Designing an antibody Fv against a DUF4347 protein

The target is a DUF4347 domain-containing protein from Myxococcales: MSHVLVHLVGDGATREARRLVEHLQASRPAASIIQDELPPHAEVDTALTSASPESSAVCVSHGGPRGLGPDRERVWASAEELGLVFRGRRVYAYACDTAGGLDSLGARAVEAGIAVFVGHEGPITAPLPDEAMEMVESVASAAILGFIDGTDDERALRTLVLEAGDAYLPDDIPIDRAAITAGRPNFWTQSELFDKLAFSLRVHRGQ

The starting Fv, numbered sequentially along VH and VL separately: VH: EVQLQQSGPELVKPGASVKISCKASGYTFTSYQINWVKQSHGKSLEWIGNIYPGSGGTSYNQKFKGKATLTVDKSSTTAYMELRSLTSEDSAVYYCTRLLKRLGVFTYWGQGTTLTVSS VL: DIVMTQSHKFMSTSVGDRVSITCKASQDIGKYLAWYQQKPGQSPKLLIYSASWRYTGVPDRFTGSGSGTDFTFTISSVQAEDLAVYYCQQTYSTHTTFGGGTKLEIK

All structures and outcomes here are computed rather than measured, so real binding may differ.

Problem: True or false: VL Tyr49His is predicted to bind less tightly than the starting design, the current lead.

Solution: True, predicted binding weakens. The framework tyrosine rests against target Phe199, whereas the histidine variant cannot be placed reliably. A smaller, more polar ring probably suits this hydrophobic spot less well.

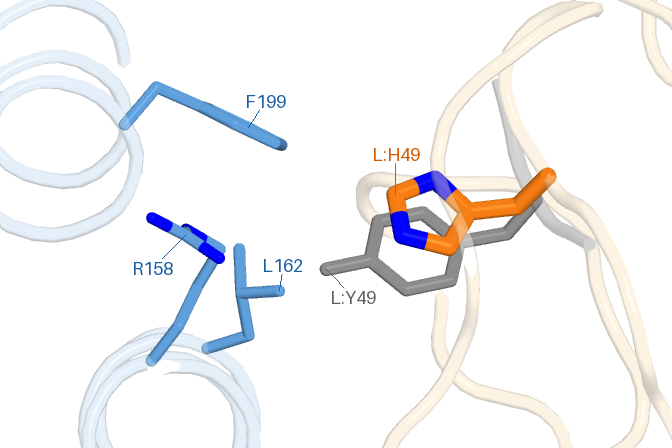
VL Tyr49His near target Arg158, Leu162 and Phe199, with the old side chain gray, the new one orange and target residues blue. Each close-up shows one of several predicted models, with close polar atoms joined by dashes; the text goes by what most predictions agree on, which may be fewer bonds.

Problem: Does VL Tyr32Trp reduce predicted binding?

Solution: No, it increases it, and this variant becomes the current lead. Both rings lie against target Arg177 from CDR-L1. Tryptophan's broader face plausibly makes a better partner for the flat, positively charged end of arginine.

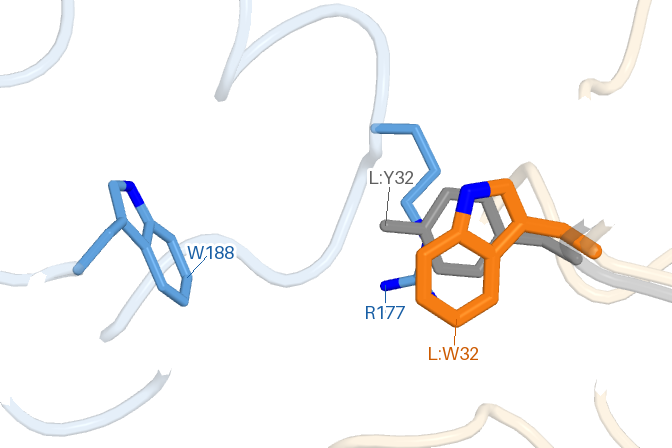
VL Tyr32Trp with target Arg177 and Trp188.

Problem: What verdict would you give VH Leu99Tyr?

Solution: Neutral; predicted binding is flat, so the current lead stays. In CDR-H3, leucine only grazes target Asp166, and tyrosine grazes Asp166 and Arg177. The extra bulk finds no substantial contact.

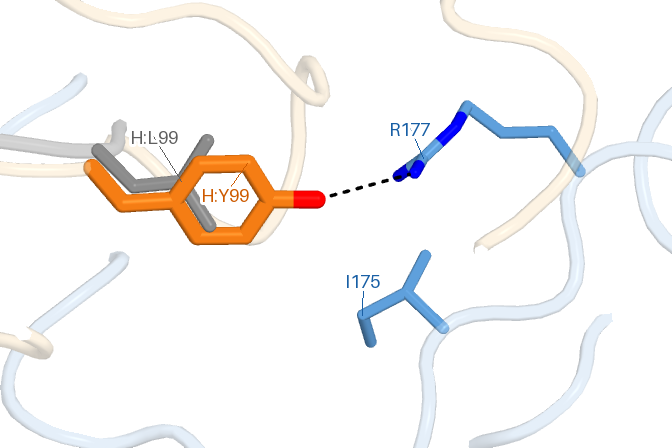
VH Leu99Tyr with target Ile175 and Arg177.

Problem: Is VH Tyr52Asp expected to bind less well than the current lead?

Solution: Yes, less well, and it is dropped. The CDR-H2 tyrosine leans on target Asp171. Aspartate still touches that residue but brings negative charges together, a likely source of repulsion. Contacts from VH Ser31 to target Ala167 and VH Lys101 to target Ile175 also disappear.

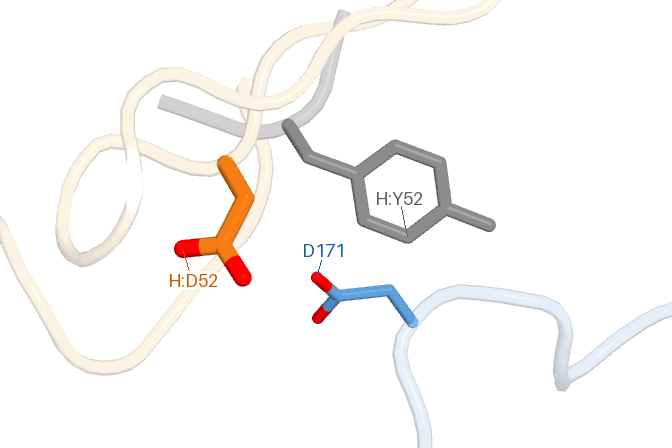
VH Tyr52Asp with target Asp171.

Problem: Does VH Leu100Lys/VL Thr94Val show enhanced predicted affinity?

Solution: No, it is greatly diminished, with no dependable binding pose, and the pair is discarded. VH Leu100 in CDR-H3 nestles against Leu162, Glu163 and Asp166 on a target helix, while VL Thr94 in CDR-L3 only brushes target Ile175 and Asp176. Losing the leucine's fit is a plausible cause, but this step cannot separate the replacements.

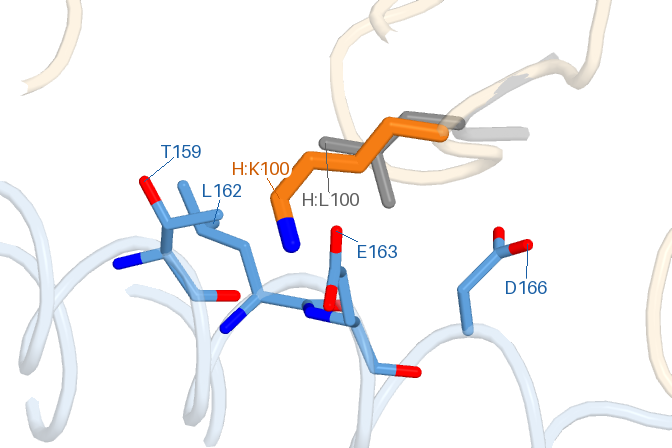
VH Leu100Lys, overlaid on the earlier design's pose, with target Thr159, Leu162, Glu163 and Asp166.

Problem: True or false: VH Ser31Trp changes predicted binding very little.

Solution: True, and the current lead stands. Serine and tryptophan both touch target Ala167 from CDR-H1, and the much larger ring finds no new partner.

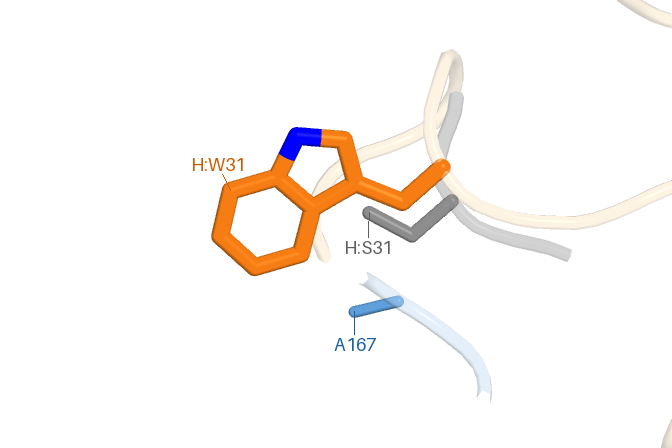
VH Ser31Trp with target Ala167.

Problem: True or false: VL Tyr49Val/Tyr92Glu is predicted to bind less tightly than the current lead.

Solution: True, far less tightly, and neither replacement is kept. VL Tyr49 meets target Phe199, while VL Tyr92 in CDR-L3 lies along target Arg177 and shares a backbone hydrogen bond with it. Without these rings, the Fv has no trustworthy placement. The loss at VL 49 would fit the histidine result, though either replacement could be responsible.

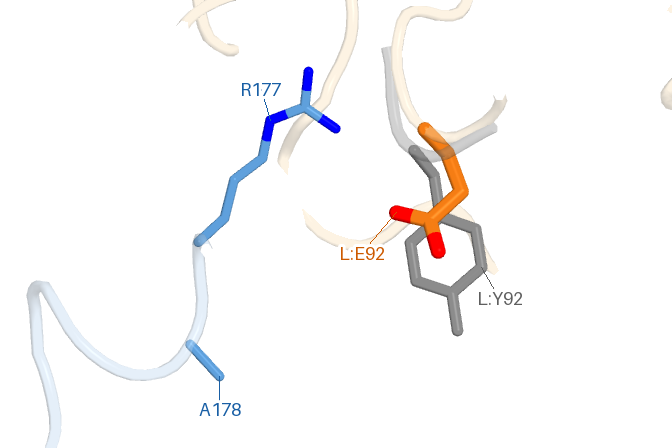
VL Tyr92Glu with target Arg177 and Ala178.

Problem: Does VH Leu99Asp/Leu100His reduce predicted binding?

Solution: Yes, sharply; the pose becomes uncertain and the pair is set aside. Again the leucine facing target Leu162, Glu163 and Asp166 is removed, and the new aspartate may also repel Asp166. Both steps that replace VH Leu100 fare badly, which suggests it matters, although neither isolates it.

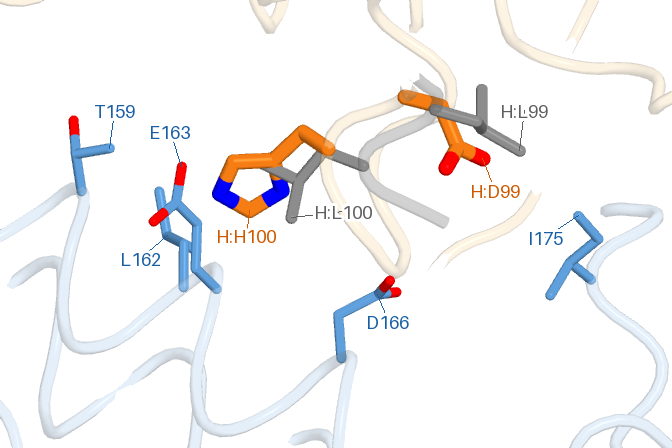
VH Leu99Asp/Leu100His, overlaid on the earlier design's pose, with target Thr159, Leu162, Glu163, Asp166 and Ile175.

Problem: What verdict would you give VL Arg54Ile?

Solution: Favourable; predicted binding goes up, making this the current lead. The CDR-L2 arginine presses against target Arg155, positive beside positive. Isoleucine keeps the contact without the charge. That relief probably outweighs the loss of a hydrogen bond from the VL Tyr55 backbone to Arg155.

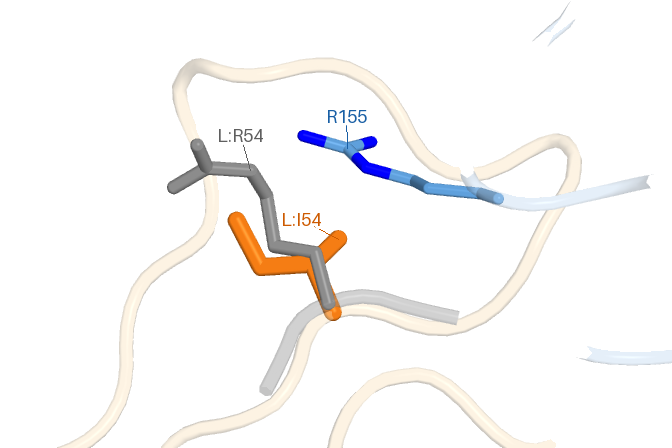
VL Arg54Ile with target Arg155.

Problem: Is VH Tyr32Lys/Gly54Asn expected to bind less well than the current lead?

Solution: No, about as well, and the pair is not adopted. In CDR-H1, lysine keeps the tyrosine's hydrogen bond to the target Glu163 backbone and adds salt bridges to Glu163 and Asp166. In CDR-H2, asparagine skims target Asp171, where glycine has no steady contact. However, VH Ser31 leaves target Ala167 and VH Tyr108 loses its hydrogen bond to Glu163, so gains and losses may cancel.

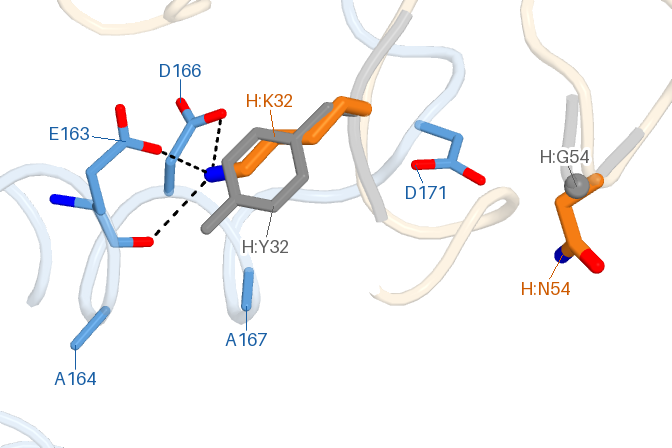
VH Tyr32Lys/Gly54Asn with target Glu163, Ala164, Asp166, Ala167 and Asp171.

Problem: Does VL Trp53Tyr show enhanced predicted affinity?

Solution: No, it is comparable, and tryptophan stays. From CDR-L2, tryptophan covers target Arg158 and Phe199, while tyrosine reaches only Phe199. The Arg158 contact appears dispensable.

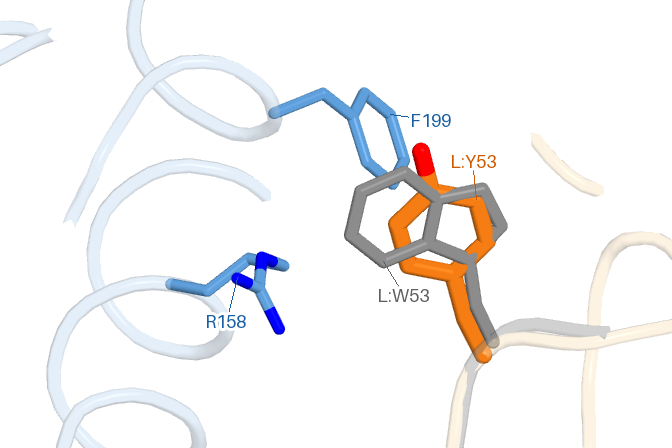
VL Trp53Tyr with target Arg158 and Phe199.

Problem: True or false: VH Gly104Asp changes predicted binding very little.

Solution: False; it deteriorates, and glycine stays. Aspartate turns a glancing contact with target Arg177 into a salt bridge, so the contacts do not explain the result. Perhaps CDR-H3 needs glycine's small size or flexibility here.

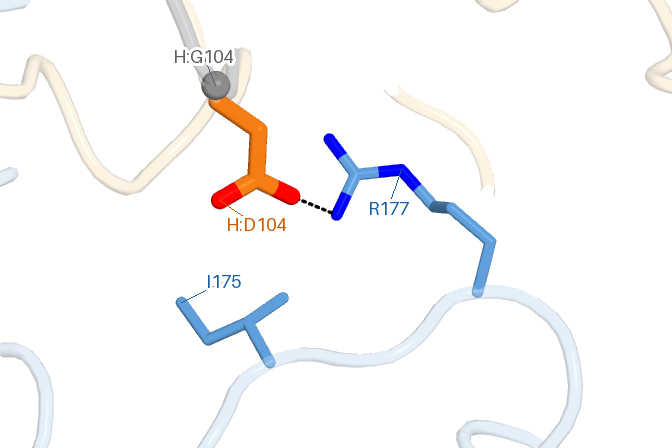
VH Gly104Asp with target Ile175 and Arg177.

Problem: True or false: VH Tyr32Phe is predicted to bind less tightly than the current lead.

Solution: False; predicted binding is roughly equal, and the current lead is unchanged. Without the hydroxyl, the hydrogen bond to the target Glu163 backbone goes, but the ring rests on that residue. VH Ser31 also loses touch with target Ala167. Neither lost contact seems essential.

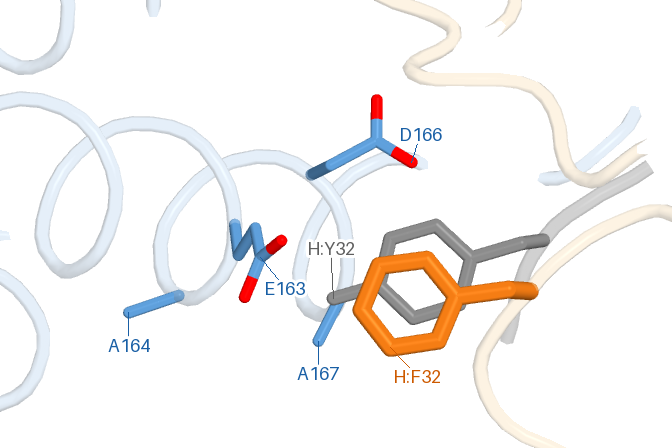
VH Tyr32Phe with target Glu163, Ala164, Asp166 and Ala167.

Problem: Does VH Arg102Tyr/VL Thr94Asp reduce predicted binding?

Solution: No, it increases it, and the pair joins the current lead. In CDR-H3, tyrosine gives up arginine's salt bridge to target Asp195 and contact with Leu169, but settles against the hydrophobic Ile180 and Phe194. Its backbone still bonds to target Asp166 and now also to Arg177.

VL Asp94 trades a faint touch on target Ile175 for a salt bridge with Arg177. VL Tyr92 also comes to rest on Arg177, while VH Leu103 leaves target Leu162. Hydrophobic fit and charge pairing may both help, but their shares are unknown.

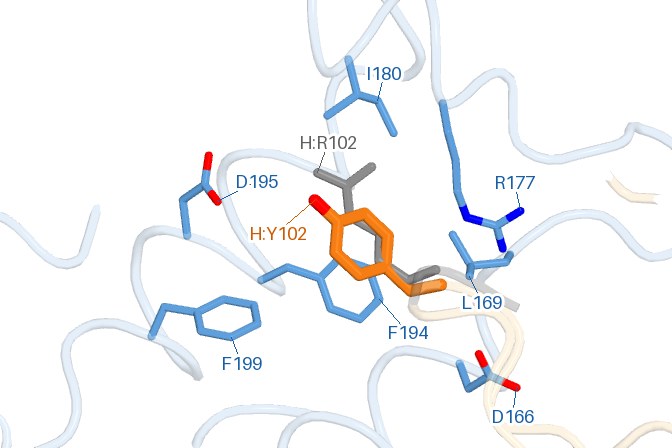
VH Arg102Tyr with target Asp166, Leu169, Arg177, Ile180, Phe194, Asp195 and Phe199.

Problem: What verdict would you give VH Lys101Tyr?

Solution: Unfavourable; predicted binding goes down, so lysine stays. From CDR-H3, its side chain hydrogen-bonds to the backbone of Pro170 and Ile173 in a target loop. Tyrosine keeps the main-chain bonds to target Asp166 and Arg177 and lies against Leu169, Pro170 and Ile175, but loses those side-chain bonds. The loop's carbonyls probably prefer lysine's amino group.

Elsewhere, VH Tyr102 gains contact with target Ile175, but VH Tyr52 loses its hydrogen bond to target Asp171, VH Leu100 leaves Asp166 and VL Tyr92 leaves Arg177.

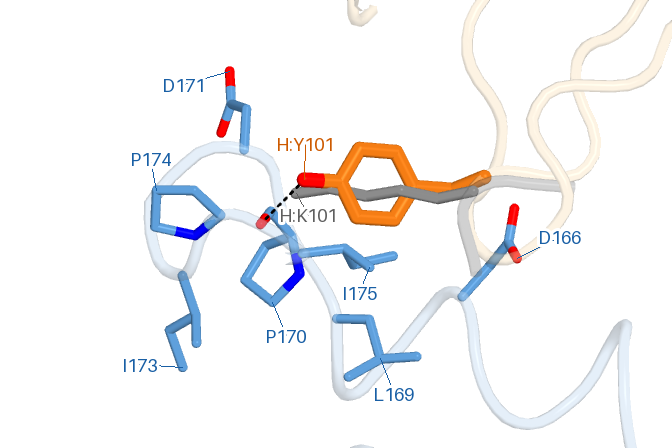
VH Lys101Tyr with target Asp166, Leu169, Pro170, Asp171, Ile173, Pro174 and Ile175.

The best design overall carries VH Arg102Tyr and VL Tyr32Trp/Arg54Ile/Thr94Asp. It is predicted to bind far better than the start, with a confidently modelled interface.

Its sequence is: VH: EVQLQQSGPELVKPGASVKISCKASGYTFTSYQINWVKQSHGKSLEWIGNIYPGSGGTSYNQKFKGKATLTVDKSSTTAYMELRSLTSEDSAVYYCTRLLKYLGVFTYWGQGTTLTVSS VL: DIVMTQSHKFMSTSVGDRVSITCKASQDIGKWLAWYQQKPGQSPKLLIYSASWIYTGVPDRFTGSGSGTDFTFTISSVQAEDLAVYYCQQTYSDHTTFGGGTKLEIK

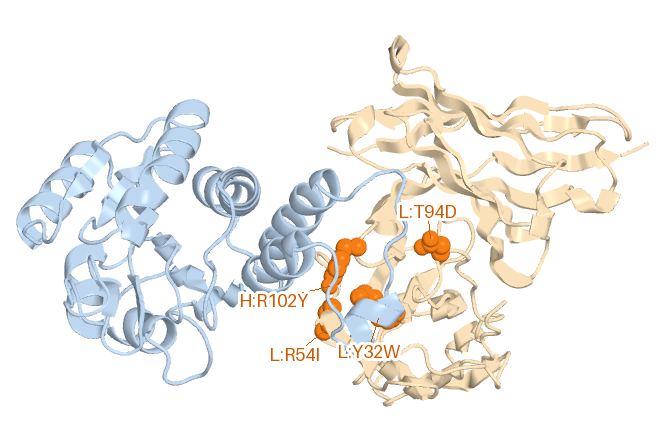
The final complex, with the target pale blue, the binder pale orange and side chains that differ from the start as orange spheres.

So what does this target want? The predictions favour a CDR-H3 with leucine at VH 100 against the target helix, lysine at VH 101 for the loop backbone and glycine at VH 104. Tyrosine at VH 102 suits target Ile180 and Phe194, and target Arg177 is well served by VL Trp32, Tyr92 and Asp94, although the evidence for VH 100, VH 102, VL 92 and VL 94 comes only from paired replacements.

Target Phe199 favours tyrosine at VL 49 and accepts tryptophan or tyrosine at VL 53. VL 54 does better with a hydrophobic side chain beside target Arg155, and VH 52 with tyrosine beside target Asp171. The final model also retains salt bridges from VH Arg98 to target Glu163 and from VL Asp60 to target Arg155, both untested.

The predictions argue against placing like charges beside target Arg155 or Asp171. They give no reward for added bulk at VH 31 or VH 99, and a new salt bridge is no guarantee of tighter predicted binding.